A tryptophan set in a helix is the bulkiest residue of this binding site, which also takes in strands and loops rich in aliphatic side chains. The target is a DnaA N-terminal domain-containing protein from Sporomusa, possibly just one domain of it, and the binder is a nanobody.

Target sequence: MAQIAAQSDLTLLWHQILQDLKKEMIKPLFDTWITNIVPIELNDSDLIVGTPKQFVKEWLEGRYNELLKDFVTKYTGKDLNIVYVNLDTALPIPEKSELRPLTQIEKLLRDFQGLTSEKQKKVIEFVEVLQTMD

Starting nanobody: QVKLQQSGGGLVQPGGSLRLSCAASESISSINYMGWYRQAPGNQRELVATIYSGGYTQYADSVKGRFTISRDNAKNTVYLQMNNLEPGDTAVYYCNLVLYPTPNEAVQYWGQGTQVTVSS

The predicted pose of the binder on its target:
């Protein structure tokens, strides 16, 4: 039935999108932000994806939604909405100590998470300034 | 309120197999995923496997290739087929359901736990 077909289509679609995103994004950003995103569901109007944190959800919605929609349209032929769901509130708290050293980006994200929402916004604005500097 | 009823588990020799089941008490129409966690004595609870309503799956590295999570949406039941079991797989296994009544709001449910013991 449609549910079985959706499962097959979702896995294939997501793999294709990830391969394209790898080509379009700087590797540290892809590894930090995209790798932990999971496809939840594909239906007739929506692609639903889960993000590990609220700020990842907001970042994708604000910065990458159109790029993601372009790839979704490329592979499905449909102009689907992308619904982002924050998974953080449902997952166990990760162990504080890691078995491996954190990468520079992972350390930055950990420190970013400890900031107030106002300070988080300022960090994002600063990154945007750096990206546009002559 | 959704209830999760777990079944399966028990004592098995190394190399053996077990299948865990977890049934939700009602049909879930909201965005959701289900999964299995495990907790050995003295350790933190760790994620074993997750399956999303659309069928996408994820596995902990320690079980990849040996465990298979699957789902029967008509029965609201998730299964964990555990093959080639090792003593390190000994733990209490918990079923988990997360559903999103709205995209910004999660509700989480846990099963009662099922002991799996791998011992020669």
């Amino acid at each position: 039935m449609a549910q079985i077909a959706a499962q097959s289509d979702l896995t294939l679609l997501w793999h294709q999108i990830l391969q394209d995103l790898k080509k379009e994004m700087i590797k540290p950003l892809f590894d930090t932000w995209i790798t932990n995103i999971v496809p939840i569901e594909l239906n007739d109007s929506d692609l639903i994806v889960g993000t590990p944190k609220q700020f990842v959800k907001e970042w994708l919605e604000g910065r990458y939604n159109e790029l993601l929609k372009d790839f979704v349209t490329k592979y499905t032929g449909k102009d689907l909405n992308i619904v982002y769901v924050n998974l953080d509130t449902a997952l166990p708290i990760p162990e504080k100590s890691e078995l491996r050293p954190l990468t520079q980006i992972e350390k930055l994200l950990r420190d970013f998470q400890g900031l107030t929402s106002e300070k988080q916004k300022k960090v994002i604005e600063f990154v945007e300034v750096l990206q546009t500097m002559d | 309120q959704v209830k999760l009823q777990q079944s399966g588990g028990g004592l098995v020799q190394p190399g053996g197999s077990l299948r865990l089941s977890c049934a939700a008490s009602e049909s879930i129409s909201s965005i959701n995923y289900m999964g299995w966690y495990r907790q050995a004595p003295g350790n933190q609870r760790e994620l074993v496997a997750t399956i999303y309503s659309g069928g996408y799956t994820q596995y902990a590295d320690s079980v990849k290739g040996r465990f298979t999570i699957s789902r029967d949406n008509a029965k609201n039941t998730v299964y964990l087929q555990m093959n080639n079991l090792e003593p390190g797989d000994t733990a209490v296994y918990y079923c988990n359901l997360v559903l999103y009544p709205t995209p910004n709001e999660a509700v989480q449910y846990w099963g009662q736990g099922t002991q799996v013991t791998v011992s020669s």

All structures and binding outcomes here come from computation, and none has been tested by experiment. Numbering runs sequentially along each chain rather than following an antibody scheme. Every change is made in the nanobody and judged against the baseline, the best design up to that point.

## Round 1: S53R, Y56W, Y100L

In CDR2, S53 hydrogen-bonds to target E41, and Y56 rests on target V38 and P39. In CDR3, Y100 lies along target V85, N86 and L87, hydrogen-bonding to the N86 backbone. The three changes are predicted to impair binding severely. No reliable pose emerges, so the cause cannot be traced, and the starting design remains the baseline.

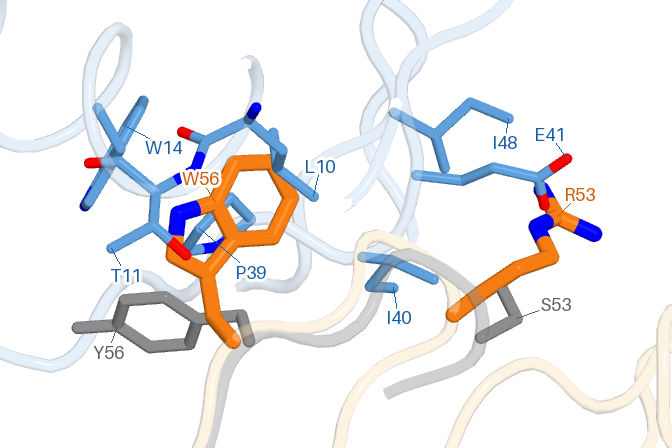
Y56W and S53R laid onto the earlier pose near target W14, P39 and E41, with old side chains gray, new ones orange and target residues blue. Throughout, dashed lines are the polar contacts of just the one model drawn; the discussion ignores those that don't recur across predictions.

## Round 2: Y33I, S53R, Y100L

S53R and Y100L return, joined by a change to CDR1's Y33, which contacts target L87. The variant ranks better and becomes the baseline.

In a shifted pose, I33 meets target L91, and L100 keeps only target V85. R53 forms a salt bridge with target E41 and a backbone hydrogen bond with target I40. Binder N32 also reaches E41, while binder I31 loses its contacts. Charge pairing and smaller hydrophobic side chains plausibly suit this arrangement, though the credit is shared.

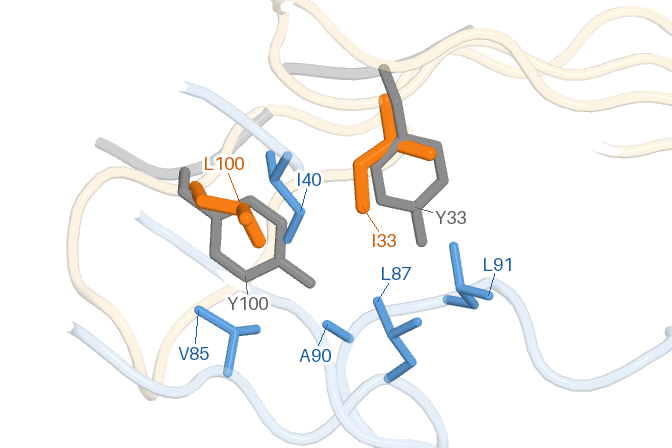
Y100L and Y33I, with the old binder laid onto the new pose, near target V85, L87 and L91.

## Round 3: Y52Q, P103L, N104E

CDR2's Y52 covers target V38 and I40. In CDR3, P103 touches target V83, and N104 hydrogen-bonds to target K57. The predicted effect is strongly negative, with no dependable pose. Glutamate could in principle pair with the lysine, but losing both the aromatic ring and the rigid proline may outweigh that.

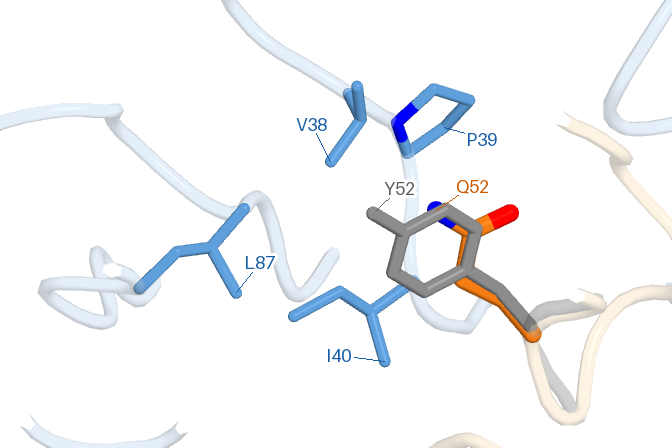
Y52Q laid onto the earlier pose, near target V38, I40 and L87.

## Round 4: Y56W

Binder Y56 now touches target T11, V38 and P39. Tryptophan here is expected to enhance affinity, and it is carried forward.

W56 keeps those partners and adds target W14 and H15, probably because its larger ring spans the gap from strand to helix. This design differs from the round 1 variant only by Y33I, so position 33 matters greatly in this combination.

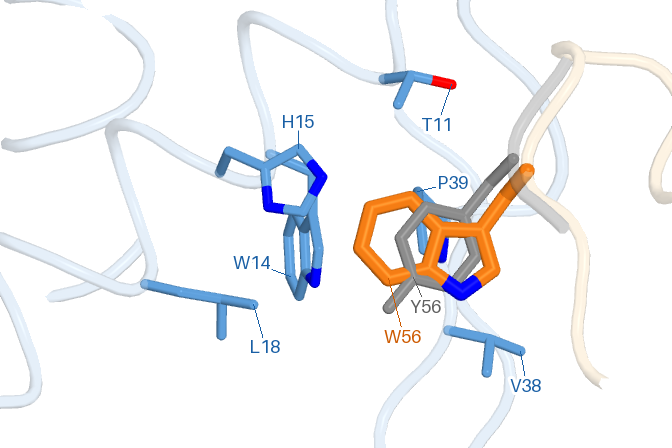
Y56W beside target T11, W14, H15, V38 and P39.

## Round 5: S30R, L100F, V107L

Binder L100 contacts target V85, while S30 in CDR1 and V107 in CDR3 have no consistent partner. The variant ranks worse. F100 reaches target I40 and A90 as well as V85, and the other two still make no lasting contact. The added packing brings no net benefit, for reasons the contacts do not reveal.

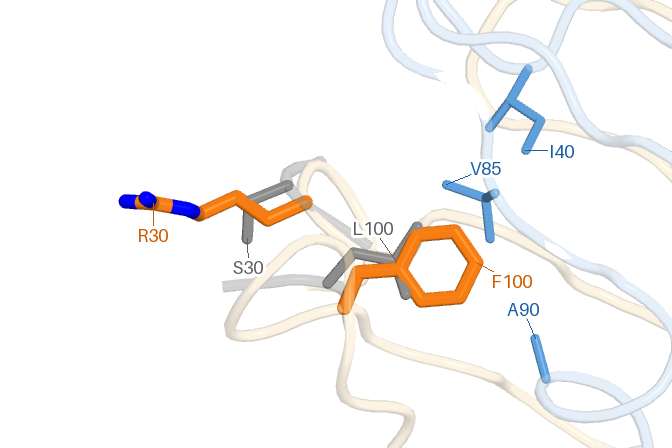
L100F and S30R, shown with target I40, V85 and A90.

## Round 6: P103T

Binder P103 sits against target V83. Threonine is predicted to impair binding. It loses that contact, although binder L100 picks up target I40. Proline probably supplies both a small nonpolar surface and a restraint on the shape of CDR3.

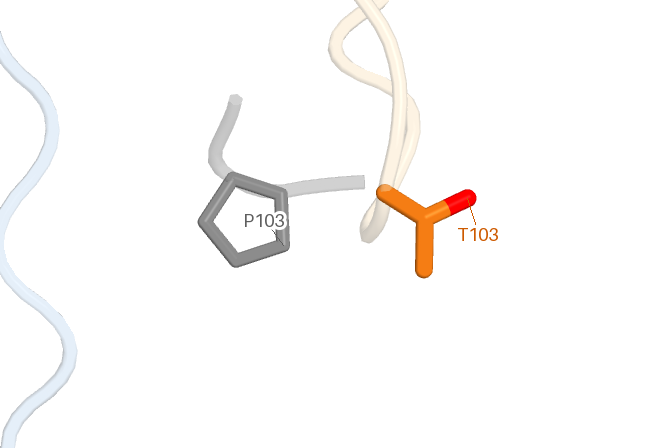
P103T, with the old binder laid onto the new pose and no target residue close enough to draw.

## Round 7: W56F, L100V, Q108R

Binder W56 spans the target's helix and strand, and L100 touches target V85. CDR3's Q108 hydrogen-bonds to the backbone of target A90 and leans on P92. The set is expected to reduce affinity sharply, and its pose is uncertain. Shrinking two hydrophobic side chains while replacing an amide with a charge could weaken several contacts at once.

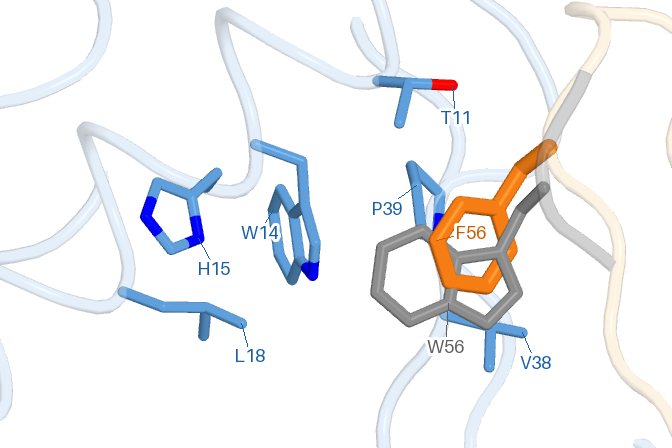
W56F near target W14, H15, V38 and P39.

## Round 8: R53I

Binder R53 pairs with target E41 through its side chain and with target I40 through its backbone. Isoleucine ranks far worse, yielding no trustworthy pose. Both the original serine and arginine can bond to the glutamate, so the likely problem is a branched, nonpolar group facing that charge.

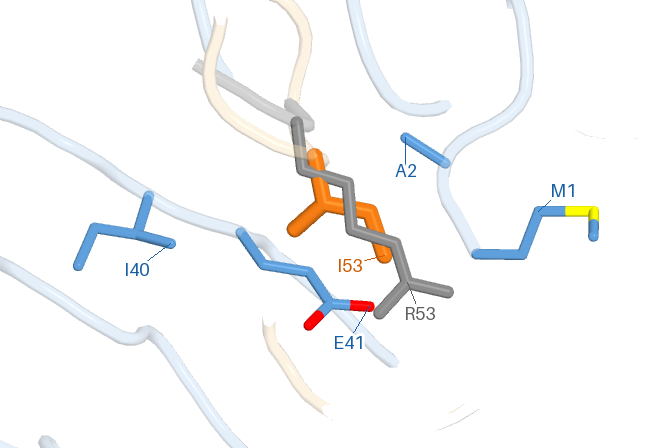
R53I beside target I40 and E41.

## Round 9: R53F, N96W, V98Y

Binder R53 holds the salt bridge. In CDR3, N96 contacts target P92, and V98 grazes target A90 and L91. The predicted effect is heavily negative, and no clear pose is found. Phenylalanine cannot pair with the glutamate either, and the two large CDR3 rings may crowd the target.

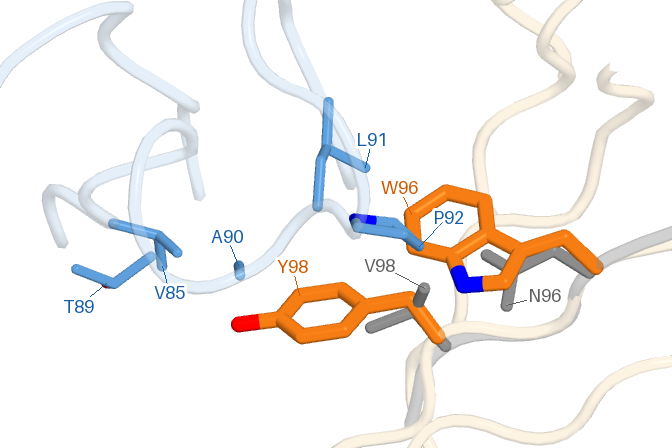
V98Y and N96W laid onto the earlier pose, near target A90, L91 and P92.

## Round 10: Y52T, G54S, G55Q

In CDR2, Y52 covers target V38 and I40, G54 makes a backbone hydrogen bond with I40, and G55 just brushes target T11. The variant ranks much worse.

The pose moves, leaving T52 with only glancing contact and Q55 with no steady partner. S54 meets target Q7 and L10 instead of I40, and binder R53 stops packing against target E41. Losing the ring and the flexible glycines probably unseats this turn.

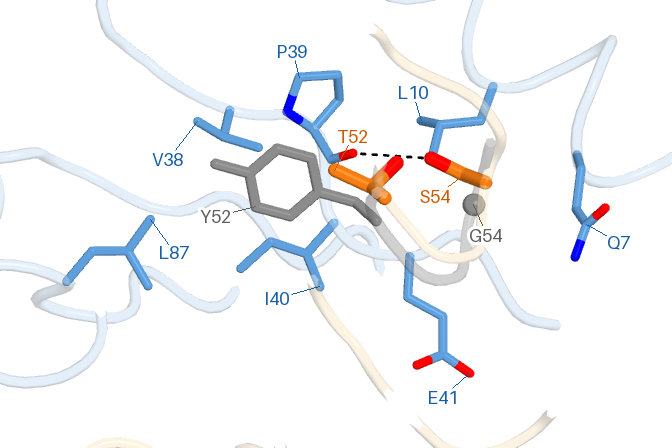
G54S and Y52T near target Q7, L10, V38 and I40.

## Round 11: Y52V, G55S, N96Y

Binder Y52 lies over target V38 and I40, G55 skims target T11, and N96 meets target P92. These changes are predicted to impair binding greatly, with no credible pose. Valine may be too short to stand in for tyrosine, though either accompanying change could contribute.

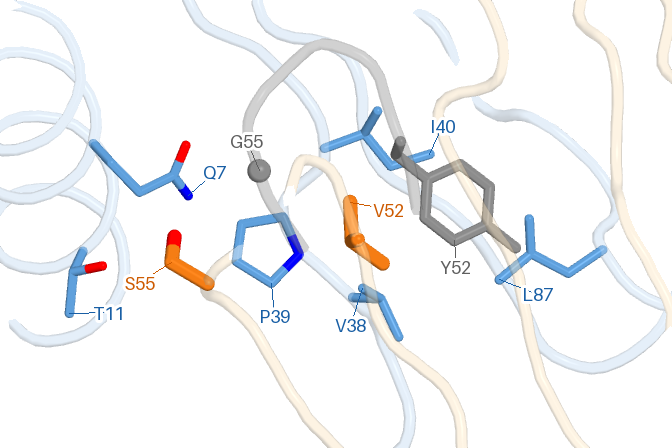
Y52V and G55S near target T11, V38 and I40.

## Round 12: G55N, W56F, Q58G

In CDR2, G55 lies near target T11, W56 reaches target W14 and H15, and Q58 touches target V38. Affinity is expected to fall steeply.

The binder repositions, with N55 on target D9 and G58 grazing target P94. F56 keeps target V38 and P39 and finds target L99, but leaves the helix. Binder N96, Q108 and W110 all lose target P92. A new salt bridge from binder K64 to target E98 apparently cannot compensate.

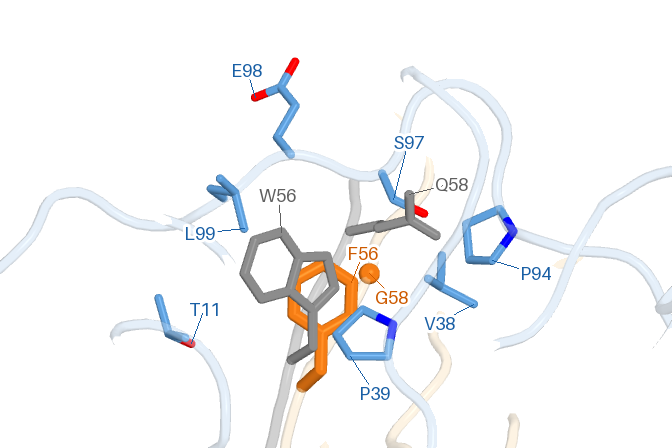
W56F and Q58G near target V38, P39, P94 and L99.

## Round 13: W56Y, L99D, L100F

Binder W56 bridges helix and strand, CDR3's L99 has no stable contact, and L100 touches target V85. The combination ranks far worse.

In an altered pose, Y56 gives up target T11, W14 and H15, much as phenylalanine did. Binder F100 contacts target V85 and L87, while D99 has no partner. The lost helix contacts are a plausible cause, though not an isolated one.

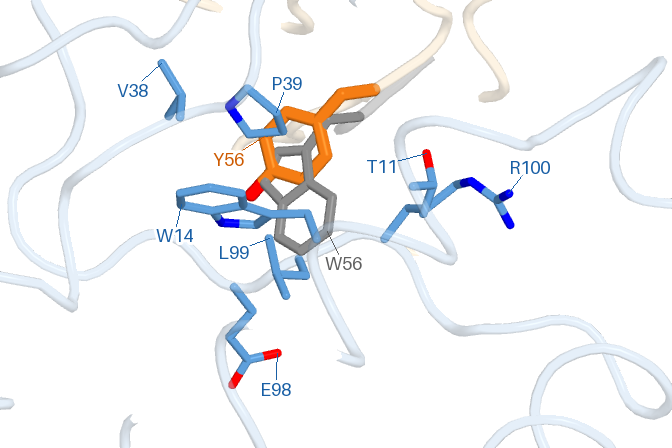
W56Y near target T11, W14, V38 and P39.

## Round 14: Y52N, R53N, L100M

Binder Y52 and R53 engage the target strand from V38 to E41, and L100 meets target V85. The predicted effect is strongly negative, leaving the pose unresolved. Two short amides probably replace neither the ring's packing nor the arginine's charge.

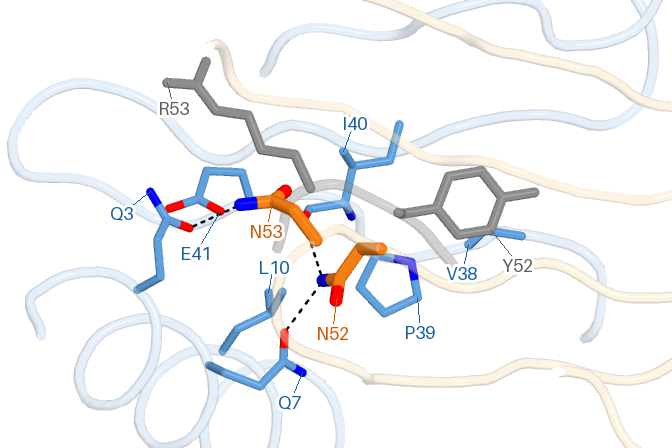
Y52N and R53N near target V38, I40 and E41.

## Round 15: Y52L

Binder Y52, resting on target V38 and I40, is changed alone. Leucine is predicted to impair binding severely and gives no convincing pose. Hydrophobicity by itself therefore seems insufficient, and the tyrosine's broad, flat ring or its hydroxyl may be needed.

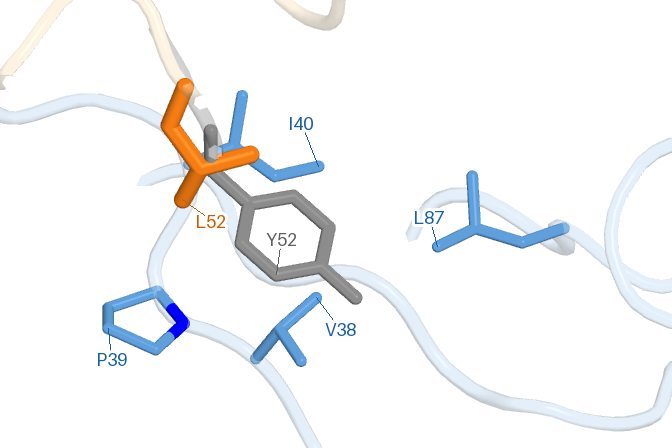
Y52L beside target V38, I40 and L87.

## Round 16: I33W, V98M, Q108M

Binder I33 contacts target L91, V98 grazes target A90 and L91, and Q108 bonds to the A90 backbone. The variant ranks far worse, without a reliable pose. Extra bulk near L91 may not fit, and methionine cannot donate the amide's hydrogen bond.

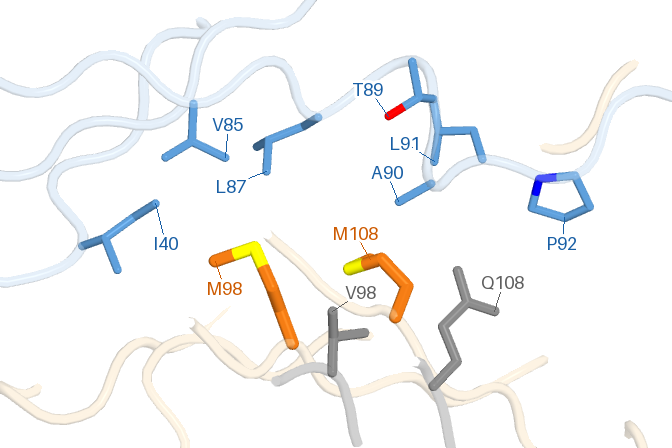
Q108M and V98M near target A90, L91 and P92.

## Round 17: L99D, A106P, Q108N

In CDR3, L99 has no steady partner, A106 touches target A90, and Q108 engages the target's A90 backbone and P92. Together the changes are predicted to improve binding, and all enter the baseline.

P106 and N108 preserve their predecessors' contacts, while D99 still has none. The pose adjusts so that binder I31, I33 and Y52 gain target I48, I40 and L87, respectively. Binder N32, Q58 and L100 lose target E41, V38 and V85. Proline may stiffen CDR3 and the shorter amide may fit more snugly, but their contributions cannot be separated.

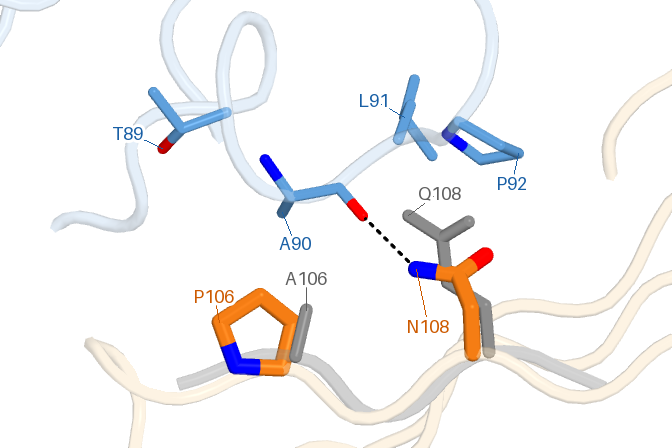
Q108N and A106P beside target A90, L91 and P92.

## Round 18: G55S, W56Y, P103W

Binder G55 skims target S8 and T11, W56 spans helix and strand, and P103 contacts target V83. The set is expected to reduce affinity greatly, and no firm pose results. The baseline stands, consistent with earlier single changes favoring tryptophan over tyrosine at 56 and proline over threonine at 103.

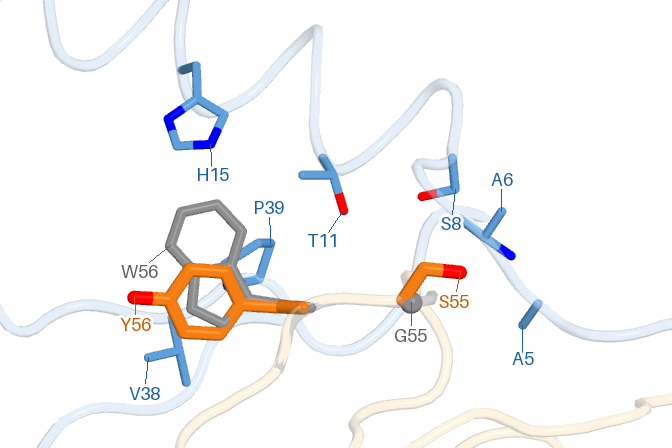
W56Y and G55S laid onto the earlier pose, near target S8, T11, H15 and V38.

## The final design

The best design is that of round 17, carrying Y33I, S53R, Y56W, L99D, Y100L, A106P and Q108N. It ranks far better than the start, and its interface is predicted with confidence.

Final nanobody: QVKLQQSGGGLVQPGGSLRLSCAASESISSINIMGWYRQAPGNQRELVATIYRGGWTQYADSVKGRFTISRDNAKNTVYLQMNNLEPGDTAVYYCNLVDLPTPNEPVNYWGQGTQVTVSS

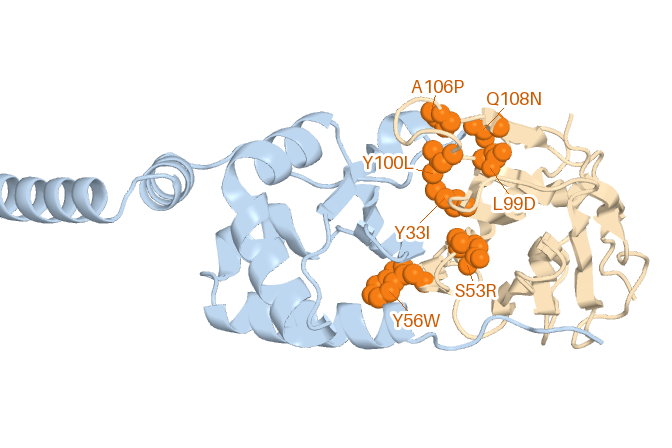
The whole final complex, with the target pale blue, the binder pale orange and side chains that differ from the start as orange spheres.

## What this target wants

The predictions favor a CDR2 fitted closely to the target's V38 to E41 strand. That means tyrosine at binder 52 over target V38, I40 and L87, arginine at 53 for target E41, and tryptophan at 56 reaching target W14 and H15. Each has support from a single change. The glycines at 54 and 55 also look worth keeping, although they were only altered in combinations.

Elsewhere, the modelled interface favors compact side chains: isoleucine at binder 33 against target I40 and L91, prolines at 103 and 106 against target V83 and A90, and amides at 104 and 108 for target K57 and the A90 backbone. Binder N96 and framework Y37 and W110 gather around target P92.

The predictions argue against a nonpolar residue at binder 53, smaller side chains at 52 or 56, and loss of the proline at 103. With less certainty, they also discourage bulky residues at 33, 96 and 98, facing the target's A90 to P92 stretch.